The target was a DUF2442 domain-containing protein from Runella, or possibly one domain of it, with the sequence: MTQLQGYIGIQPTIKKIGFTSGGKMSVEFLDGRKIVTPLNRFPSIEKLSAQQRKAWQIIDGIMFSFVDCDEVYHISQLLGKDEFEK

The starting binder was a 121-residue nanobody with the sequence: QVQLVESGGGLVQAGGSLRLSCAASGFTISGNVPHWYRQAPGKEREWVAAIGTGGDNIHYADSVKGRFTISRDNAKNTVYLQMNSLKPEDTAVYYCNVREYRFGGRATHYWGQGTQVTVSS

Co-folded model of the target and the binder:
């Protein structure tokens, strides 16, 4: 049977978190996808020091946070998932 | 009932070593992210080390890199901190912290009562 094109039915699983020279956050997935986002909508990440930003943690493959960050982020927050549920 | 109990603290001479343990009960550390913090008298609590759910994503504060090693044993439901080449500046109460994560929200933090580490010069 022919599989659907794109990533329908493929779980996006986080591989690593990085930060670009332009001050953006990059989230790389195991399947090779990468999402790069400005931090202005993520103030708890934006205020982190360079050392704190290096100390990222991945939870269950789909969530992430940082040392001394009280917020926990889900990958859906990168895409503005409100419209996915309609 | 969730509980974290630290042990292994004590008095040690500078240059010595200690191994701290943090035993969890009432939940499993598997799938969660353990941290060590410390608080010296008159100072704010500071982060020391963290270890990811799979035993990877290991991070240390610059002040302890190369001297301290965090580890976990999920089968024993226990987190460790091996502290080598201890300095008087390492004197503090050491706290175990385990973060339990929830989708779309703030992490729940579990804290132990702490164990005293005193490094004499």
């Amino acid at each position: 049977m022919t599989q659907l094109q794109g990533y329908i039915g493929i779980q996006p699983t986080i591989k690593k978190i990085g930060f670009t020279s332009g001050g953006k956050m990059s989230v790389e997935f195991l399947d090779g996808r990468k999402i790069v986002t400005p931090l202005n909508r993520f103030p708890s990440i934006e205020k982190l020091s360079a050392q704190q930003r290096k100390a990222w943690q991945i939870i269950d493959g789909i969530m992430f946070s940082f040392v001394d960050c009280d917020e926990v982020y889900h990958i859906s927050q990168l895409l503005g998932k409100d419209e996915f549920e309609k | 009932q969730v509980q974290l109990v630290e042990s292994g603290g004590g008095l040690v001479q500078a240059g010595g070593s200690l191994r701290l343990s943090c035993a969890a009960s009432g939940f499993t550390i598997s799938g969660n992210v353990p941290h060590w913090y410390r608080q010296a008298p008159g100072k704010e609590r500071e982060w020391v080390a963290a270890i990811g759910t799979g035993g990877d994503n290991i991070h240390y504060a610059d002040s302890v890199k190369g001297r301290f090693t965090i580890s976990r044993d999920n089968a024993k439901n226990t987190v460790y901190l091996q502290m080598n080449s201890l300095k008087p500046e390492d004197t503090a109460v050491y706290y175990c912290n385990v973060r339990e994560y929830r989708f779309g929200g703030r992490a729940t933090h579990y804290w132990g009562q702490g164990t005293q580490v005193t490094v004499s010069s």

The modelled site on the target comprised strand residues Trp56 to Ile59, Met63, Ser65 and Phe66; helical residues Gln51, Lys54, Ser76 and Gln77; and loop residues Ala55, Val67 to Cys69, Val72, His74 and Asp82. Numbering runs sequentially along each chain and follows no antibody scheme. All structures and effects on binding came from computation, not experiment. Each mutant was made from, and compared with, the best design up to that point, termed the template. The starting nanobody could not be placed reliably on the target.

His59→Ser + Arg99→Leu was predicted to impair binding. The mutations shortened a CDR2 side chain and removed a positive charge from CDR3. Neither mutant nor template had a dependable binding mode, so contacts could not explain the result.

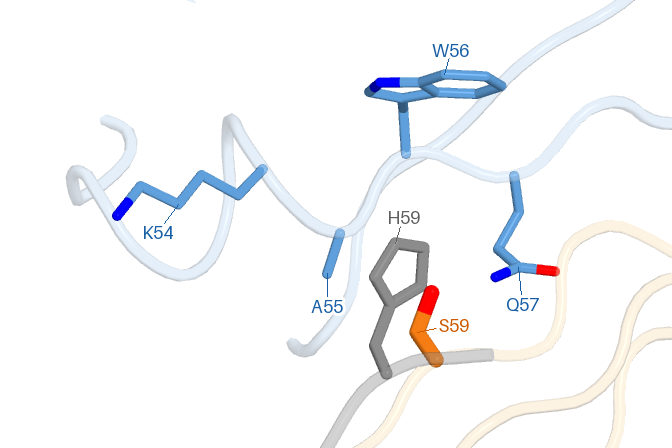
His59→Ser, with the old side chain in gray, the new one in orange and target residues Lys54, Ala55, Trp56 and Gln57 in blue. Throughout, dashed lines are the polar contacts of just the one model drawn; the text follows the consensus of the predictions, so the two can differ.

For Ile51→Glu + Arg99→Gly + Arg102→Tyr + Arg106→Leu, predicted binding was reduced. Removing three CDR3 arginines and adding an acid to CDR2 lowered the net charge considerably, but the nanobody's position remained unresolved.

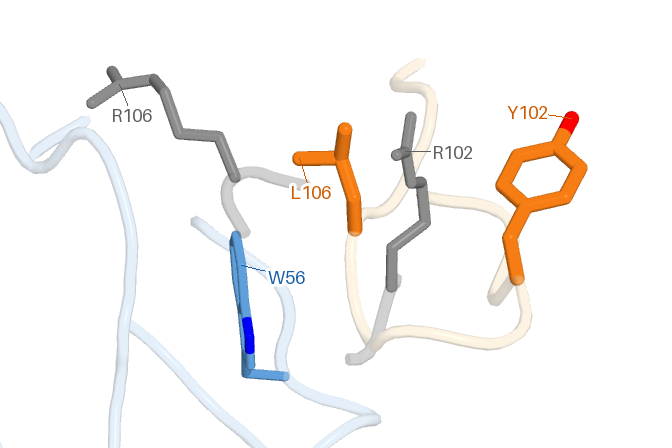
Arg106→Leu and Arg102→Tyr with target Trp56, the old binder superimposed on the new pose.

Computed binding went down with Phe103→Gln + Arg106→Glu. CDR3 lost an aromatic ring and had a charge reversed, again without yielding an interpretable interface.

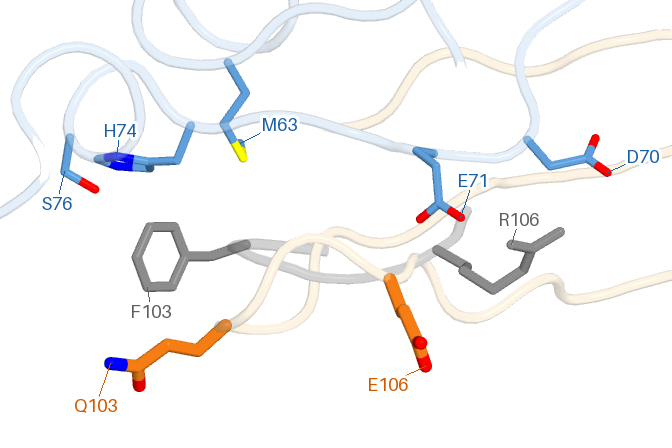
Arg106→Glu and Phe103→Gln with target Met63, Asp70, Glu71, His74 and Ser76.

Thr53→Tyr + His59→Tyr + Tyr101→Trp + Phe103→Thr was predicted to be deleterious. This redistribution of aromatic groups across CDR2 and CDR3 gave no credible complex, and the starting sequence remained the template.

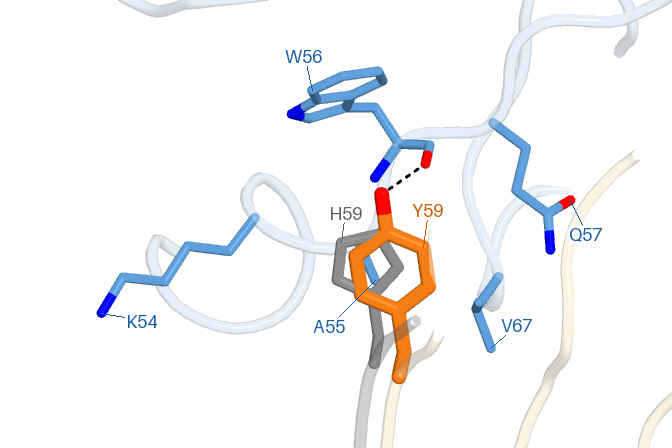
His59→Tyr with target Lys54, Ala55, Trp56, Gln57 and Val67.

Asn32→Met + Pro34→Ala was predicted to improve binding greatly, and the mutant became the template. The nanobody now adopted a defined pose, although neither new CDR1 residue made persistent contact with the target. The effect was presumably indirect: replacing proline frees the backbone, and methionine may alter packing within the loop. The two contributions could not be separated.

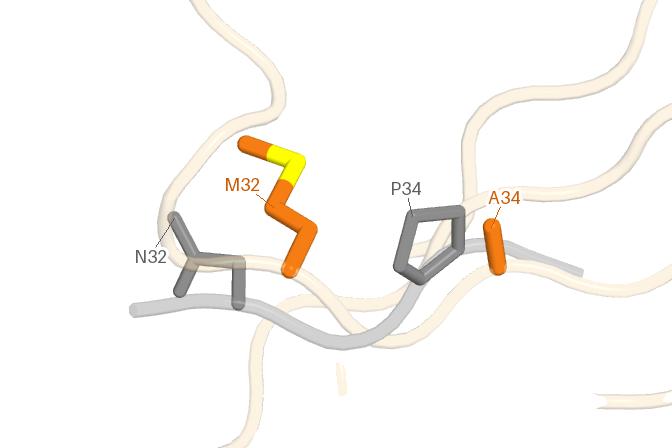
Asn32→Met and Pro34→Ala, with no target residue near enough to be drawn.

The Asn57→Thr + Ala107→Val mutant was less likely to bind, by the model. Binder Thr57 still lay against target Trp56 but lacked the backbone hydrogen bond that asparagine had made to target Gln57. Val107 similarly stayed in contact with target Asp70 while losing a main-chain hydrogen bond to it, and binder Tyr101 lost its bond to the backbone of target Cys69. Both new residues are β-branched, which may have disturbed the local backbone geometry.

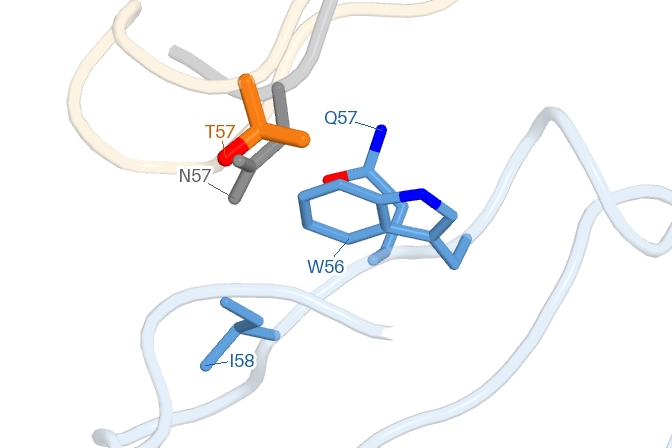
Asn57→Thr with target Trp56, Gln57 and Ile58.

With Tyr101→Trp + Phe103→Ser, computed binding went down sharply. In the template, Tyr101 rested against target Ile59, Ser65 and Val72 and hydrogen-bonded to the Cys69 backbone, while Phe103 covered target Val72, His74 and Gln77. Enlarging one ring and deleting the other left no reliable pose, suggesting that this aromatic pair anchored CDR3.

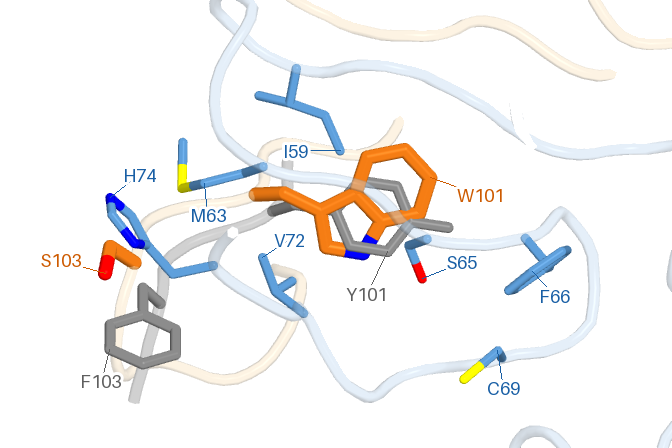
Tyr101→Trp and Phe103→Ser with target residues including Ile59, Ser65, Val72 and His74.

Gly52→Ile + Arg99→Glu + Tyr101→Phe + Arg102→Trp was predicted to be strongly deleterious. The mutant could not be placed with confidence. Arg99 had formed a salt bridge with target Asp68, which glutamate would be expected to repel, and phenylalanine lacked the hydroxyl for bonding to target Cys69. Added bulk at binder positions 52 and 102, previously in only glancing contact, may also have contributed.

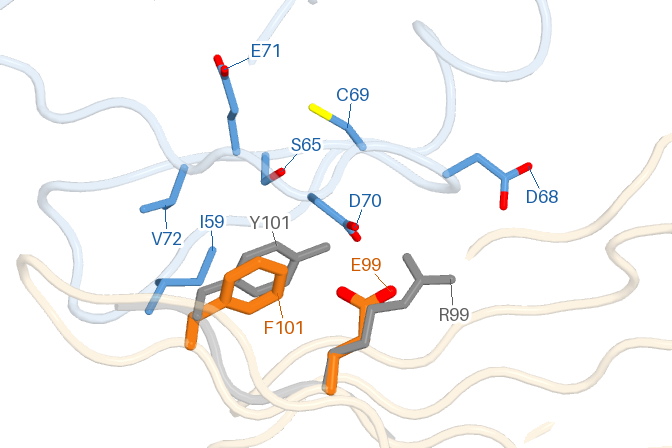
Tyr101→Phe and Arg99→Glu, superimposed on the earlier pose, with target Ile59, Ser65 and Asp68 to Val72.

Predicted binding was greatly reduced by Asn57→Thr + Arg102→Tyr + Gly105→Asp + Ala107→Ile. No defined binding mode survived. The mutant again carried β-branched residues at 57 and 107, and it placed an acid where Gly105 had grazed target Asp70, so backbone strain and charge repulsion were both plausible causes.

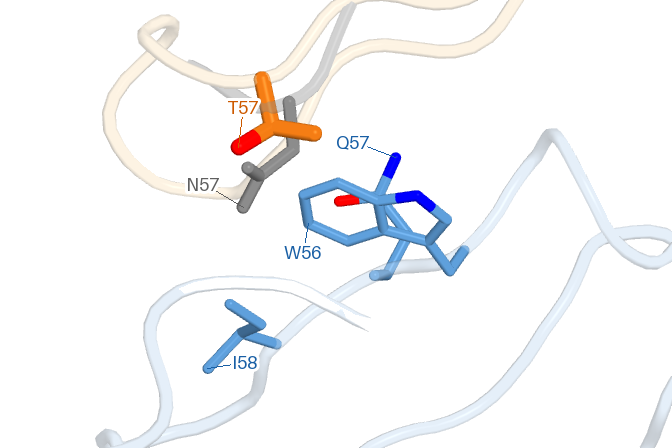
Asn57→Thr, superimposed on the earlier pose, with target Trp56, Gln57 and Ile58.

Asp56→Ala + Asn57→Met was predicted to impair binding. Binder Met57 kept the backbone hydrogen bond and extended its packing from target Trp56 to Gln57 and Ile58, while Ala56 gave up only a marginal contact with target Gln57. The contacts did not account for the decline.

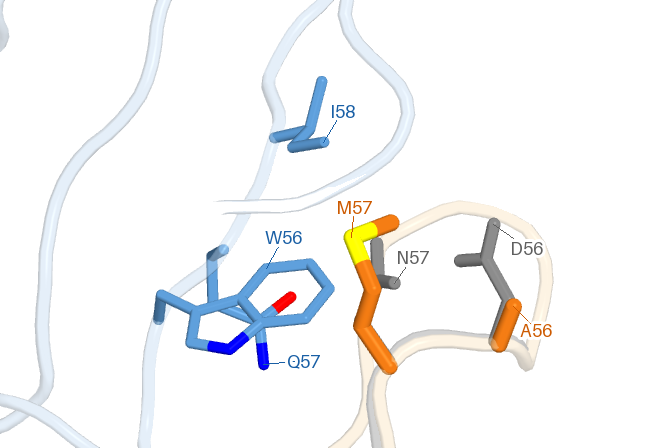
Asn57→Met and Asp56→Ala with target Trp56, Gln57 and Ile58.

Met32→Phe + Ala34→Pro + Gly54→Leu + Asp56→Ser made the nanobody far less likely to bind, by the model. None of the replaced residues had touched the target more than lightly, yet the pose became uncertain. This was consistent with an indirect role for CDR1, although the restored proline could not be blamed alone.

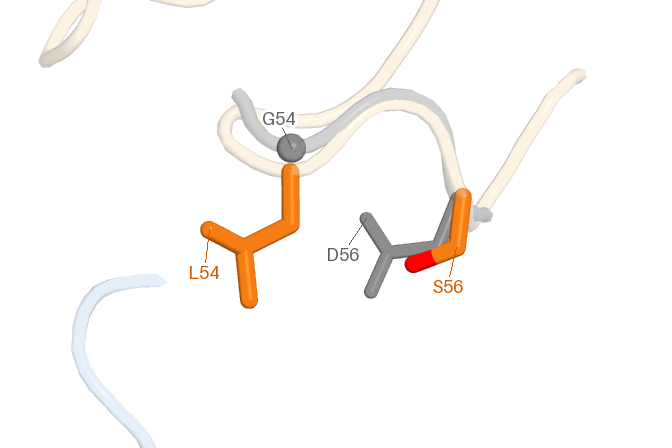
Asp56→Ser and Gly54→Leu, with no target residue near enough to be drawn.

Computed binding went up with Gly54→Ser + Phe103→Trp + Gly104→Arg + Ala107→Ser, and all four mutations entered the template. Trp103 retained the contacts with target Val72, His74 and Gln77, reached Met63 and Tyr73 with its larger ring, and hydrogen-bonded to Gln77. Arg104 formed a salt bridge with target Glu85, where glycine had made no lasting contact. Ser54 stayed clear of the target, and Ser107 only brushed target Val72.

Elsewhere, binder His59 met target Lys54, and binder Asp62 made a backbone hydrogen bond to target Gln51. Arg99 exchanged its salt bridge with target Asp68 for a bond to the Cys69 backbone, which Tyr101 relinquished, and the hydrogen bonds from positions 107 and 109 to target Asp70 disappeared. Broader aromatic packing and the new charge pair may together have outweighed these losses.

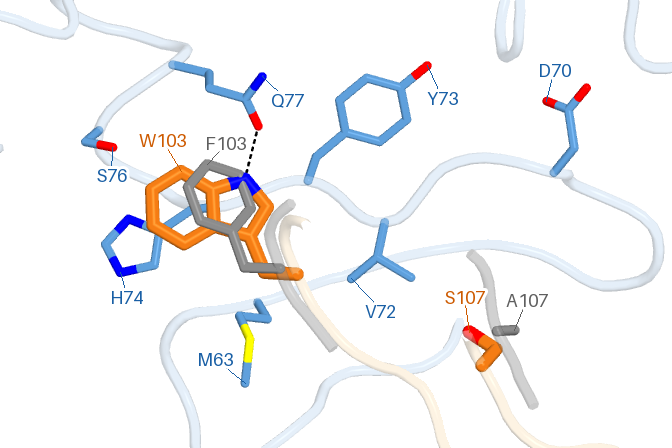
Phe103→Trp and Ala107→Ser with target residues including Met63, Asp70, Val72, Tyr73, His74 and Gln77.

Ser30→Arg + Ile51→Val + Arg99→Ile + Glu100→Lys was predicted to be beneficial and was carried forward. The contacts offered no explanation. Positions 30 and 100 remained off the interface, position 51 still only grazed target Gln57, and Ile99 lost the bond to target Cys69. The hydrogen bonds to target Gln51 and Gln77 also lapsed. A more positive net charge may have suited the acidic residues around the site.

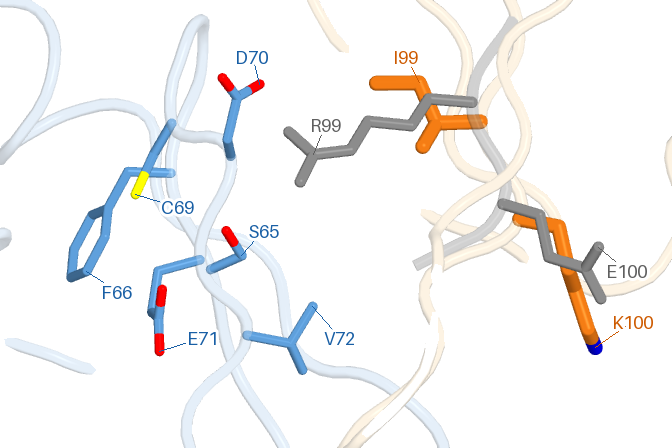
Arg99→Ile and Glu100→Lys with target Ser65, Phe66 and Cys69 to Val72.

For Val51→Ala + Gly52→Tyr + Asn57→Asp + Arg104→Met, predicted binding was severely reduced. In this template Arg104 paired with target Asp82, a salt bridge that methionine cannot form. The mutant also brought a large ring and a negative charge to the CDR2 segment facing target Trp56 and Gln57. It had no trustworthy pose from which to distinguish these effects.

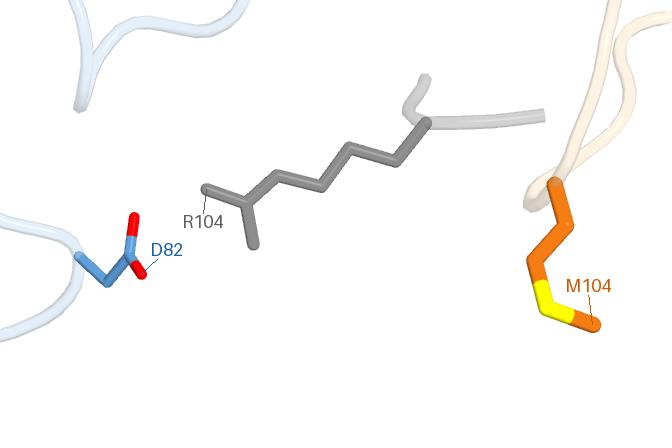
Arg104→Met, superimposed on the earlier pose, with target Asp82.

Val33→Leu + Gly52→Val + Asp56→Asn + Tyr101→Phe was predicted to impair binding substantially. Leu33 kept the contact with target Gln57, Val52 pressed on target Gln57 and Ile59, and the pose shifted. Phe101 left target Ile59 and Ser65 for the patch around Met63 and His74 that Trp103 had occupied. Framework Trp47 moved from target Gln51 and Ala55 to Asp68, and binder His59 lost its bond to the target Lys54 backbone. Crowding near target Gln57 may have displaced the nanobody.

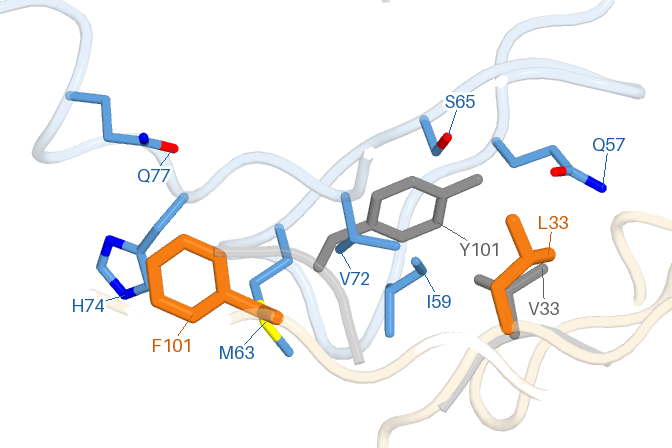
Tyr101→Phe and Val33→Leu with target residues including Gln57, Ile59, Met63 and Val72, the old binder superimposed on the new pose.

Computed binding went down steeply with Ala50→Phe + His59→Gln. Binder His59 had lain along target Lys54, Ala55 and Trp56 and hydrogen-bonded to the backbones of Lys54 and Trp56, whereas glutamine kept only the Ala55 contact. Phe50 and Tyr101 gained interactions with target Gln57, but binder Asn57 lost its backbone bond there. The new contacts apparently could not replace the hydrogen bonds holding CDR2 in place.

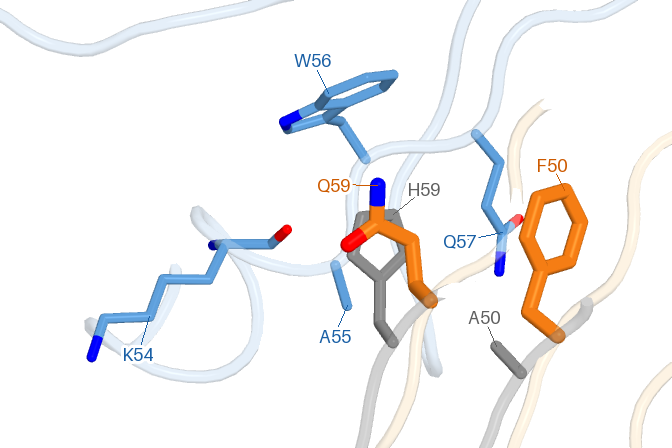
His59→Gln and Ala50→Phe with target Lys54, Ala55, Trp56 and Gln57.

The Gly52→Ala + Arg104→Lys mutant was less likely to bind, by the model. Lysine preserved the salt bridge with target Asp82, and Ala52 made fuller contact with target Gln57. Binder His35 and Thr53 gained hydrogen bonds to target Gln57 and the Ile58 backbone, respectively, but binder Asn57 again lost its backbone bond. Even a methyl group may have nudged CDR2 out of position, or lysine may have been a poorer partner for the acid.

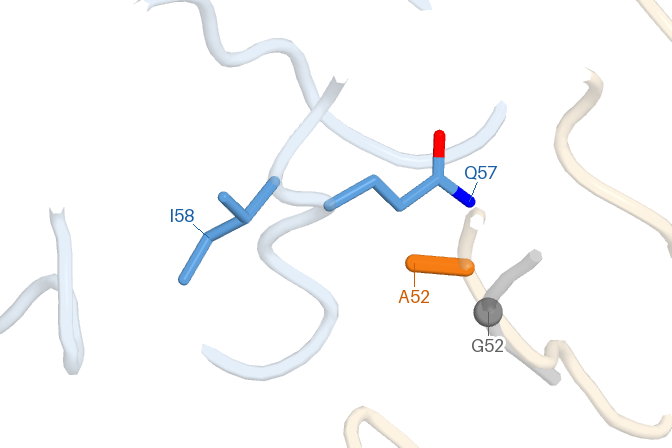
Gly52→Ala with target Gln57 and Ile58.

Val33→Gln + Tyr101→Phe was predicted to be highly deleterious. The contacts did not show why: Phe101 had the same packing partners as tyrosine, Gln33 added a hydrogen bond to the target Ile58 backbone, and binder Asp62 gained a salt bridge with target Lys54. Burying a polar amide or removing the hydroxyl may have carried a cost of its own.

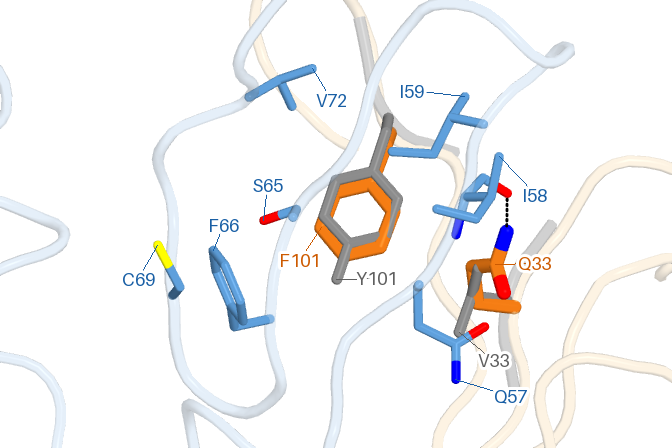
Tyr101→Phe and Val33→Gln with target residues including Gln57, Ile58, Ile59, Ser65 and Val72.

The best design overall therefore carried Ser30→Arg + Asn32→Met + Pro34→Ala + Ile51→Val + Gly54→Ser + Arg99→Ile + Glu100→Lys + Phe103→Trp + Gly104→Arg + Ala107→Ser. Its predicted binding was greatly improved over the start, and its interface was modelled with confidence. Its sequence was: QVQLVESGGGLVQAGGSLRLSCAASGFTIRGMVAHWYRQAPGKEREWVAAVGTSGDNIHYADSVKGRFTISRDNAKNTVYLQMNSLKPEDTAVYYCNVIKYRWRGRSTHYWGQGTQVTVSS

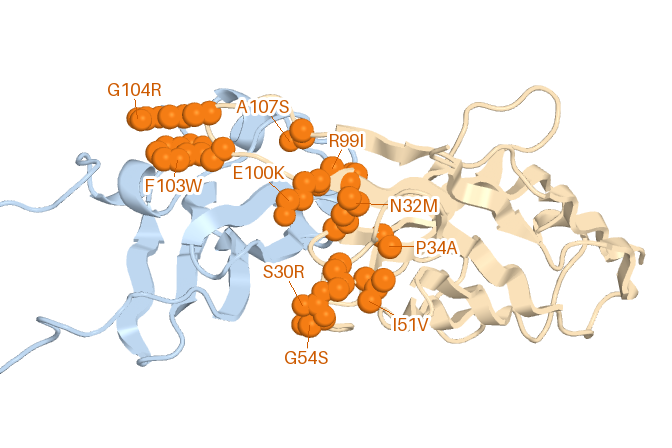
The final complex, with the target in pale blue, the binder in pale orange and the side chains that differ from the start as orange spheres.

Taken together, the predictions favored a binder whose CDR3 laid two aromatic residues around target Val72, with Tyr101 towards Ile59 and Ser65 and Trp103 towards Met63 and His74, followed by Arg104 to pair with target Asp82. In CDR2 they favored the hydrogen-bonding residues Asn57 and His59 along the target segment from Lys54 to Gln57. A compact Val33 met target Gln57. Two framework residues, never varied, completed the interface: Tyr37 hydrogen-bonded to target Asp68, and Trp47 covered target Gln51, Ala55 and Val67. Away from the contact surface, the model preferred Met32 with Ala34 in CDR1.

The disfavored mutants included those with proline at binder position 34, added bulk at 50 or 52, β-branching at 57 and 107, or any replacement tried for Val33, Asn57, His59 or Tyr101. Because every mutation was made alongside others, these cautions apply most firmly to the combinations tested. Extra contacts were not in themselves enough to improve predicted binding.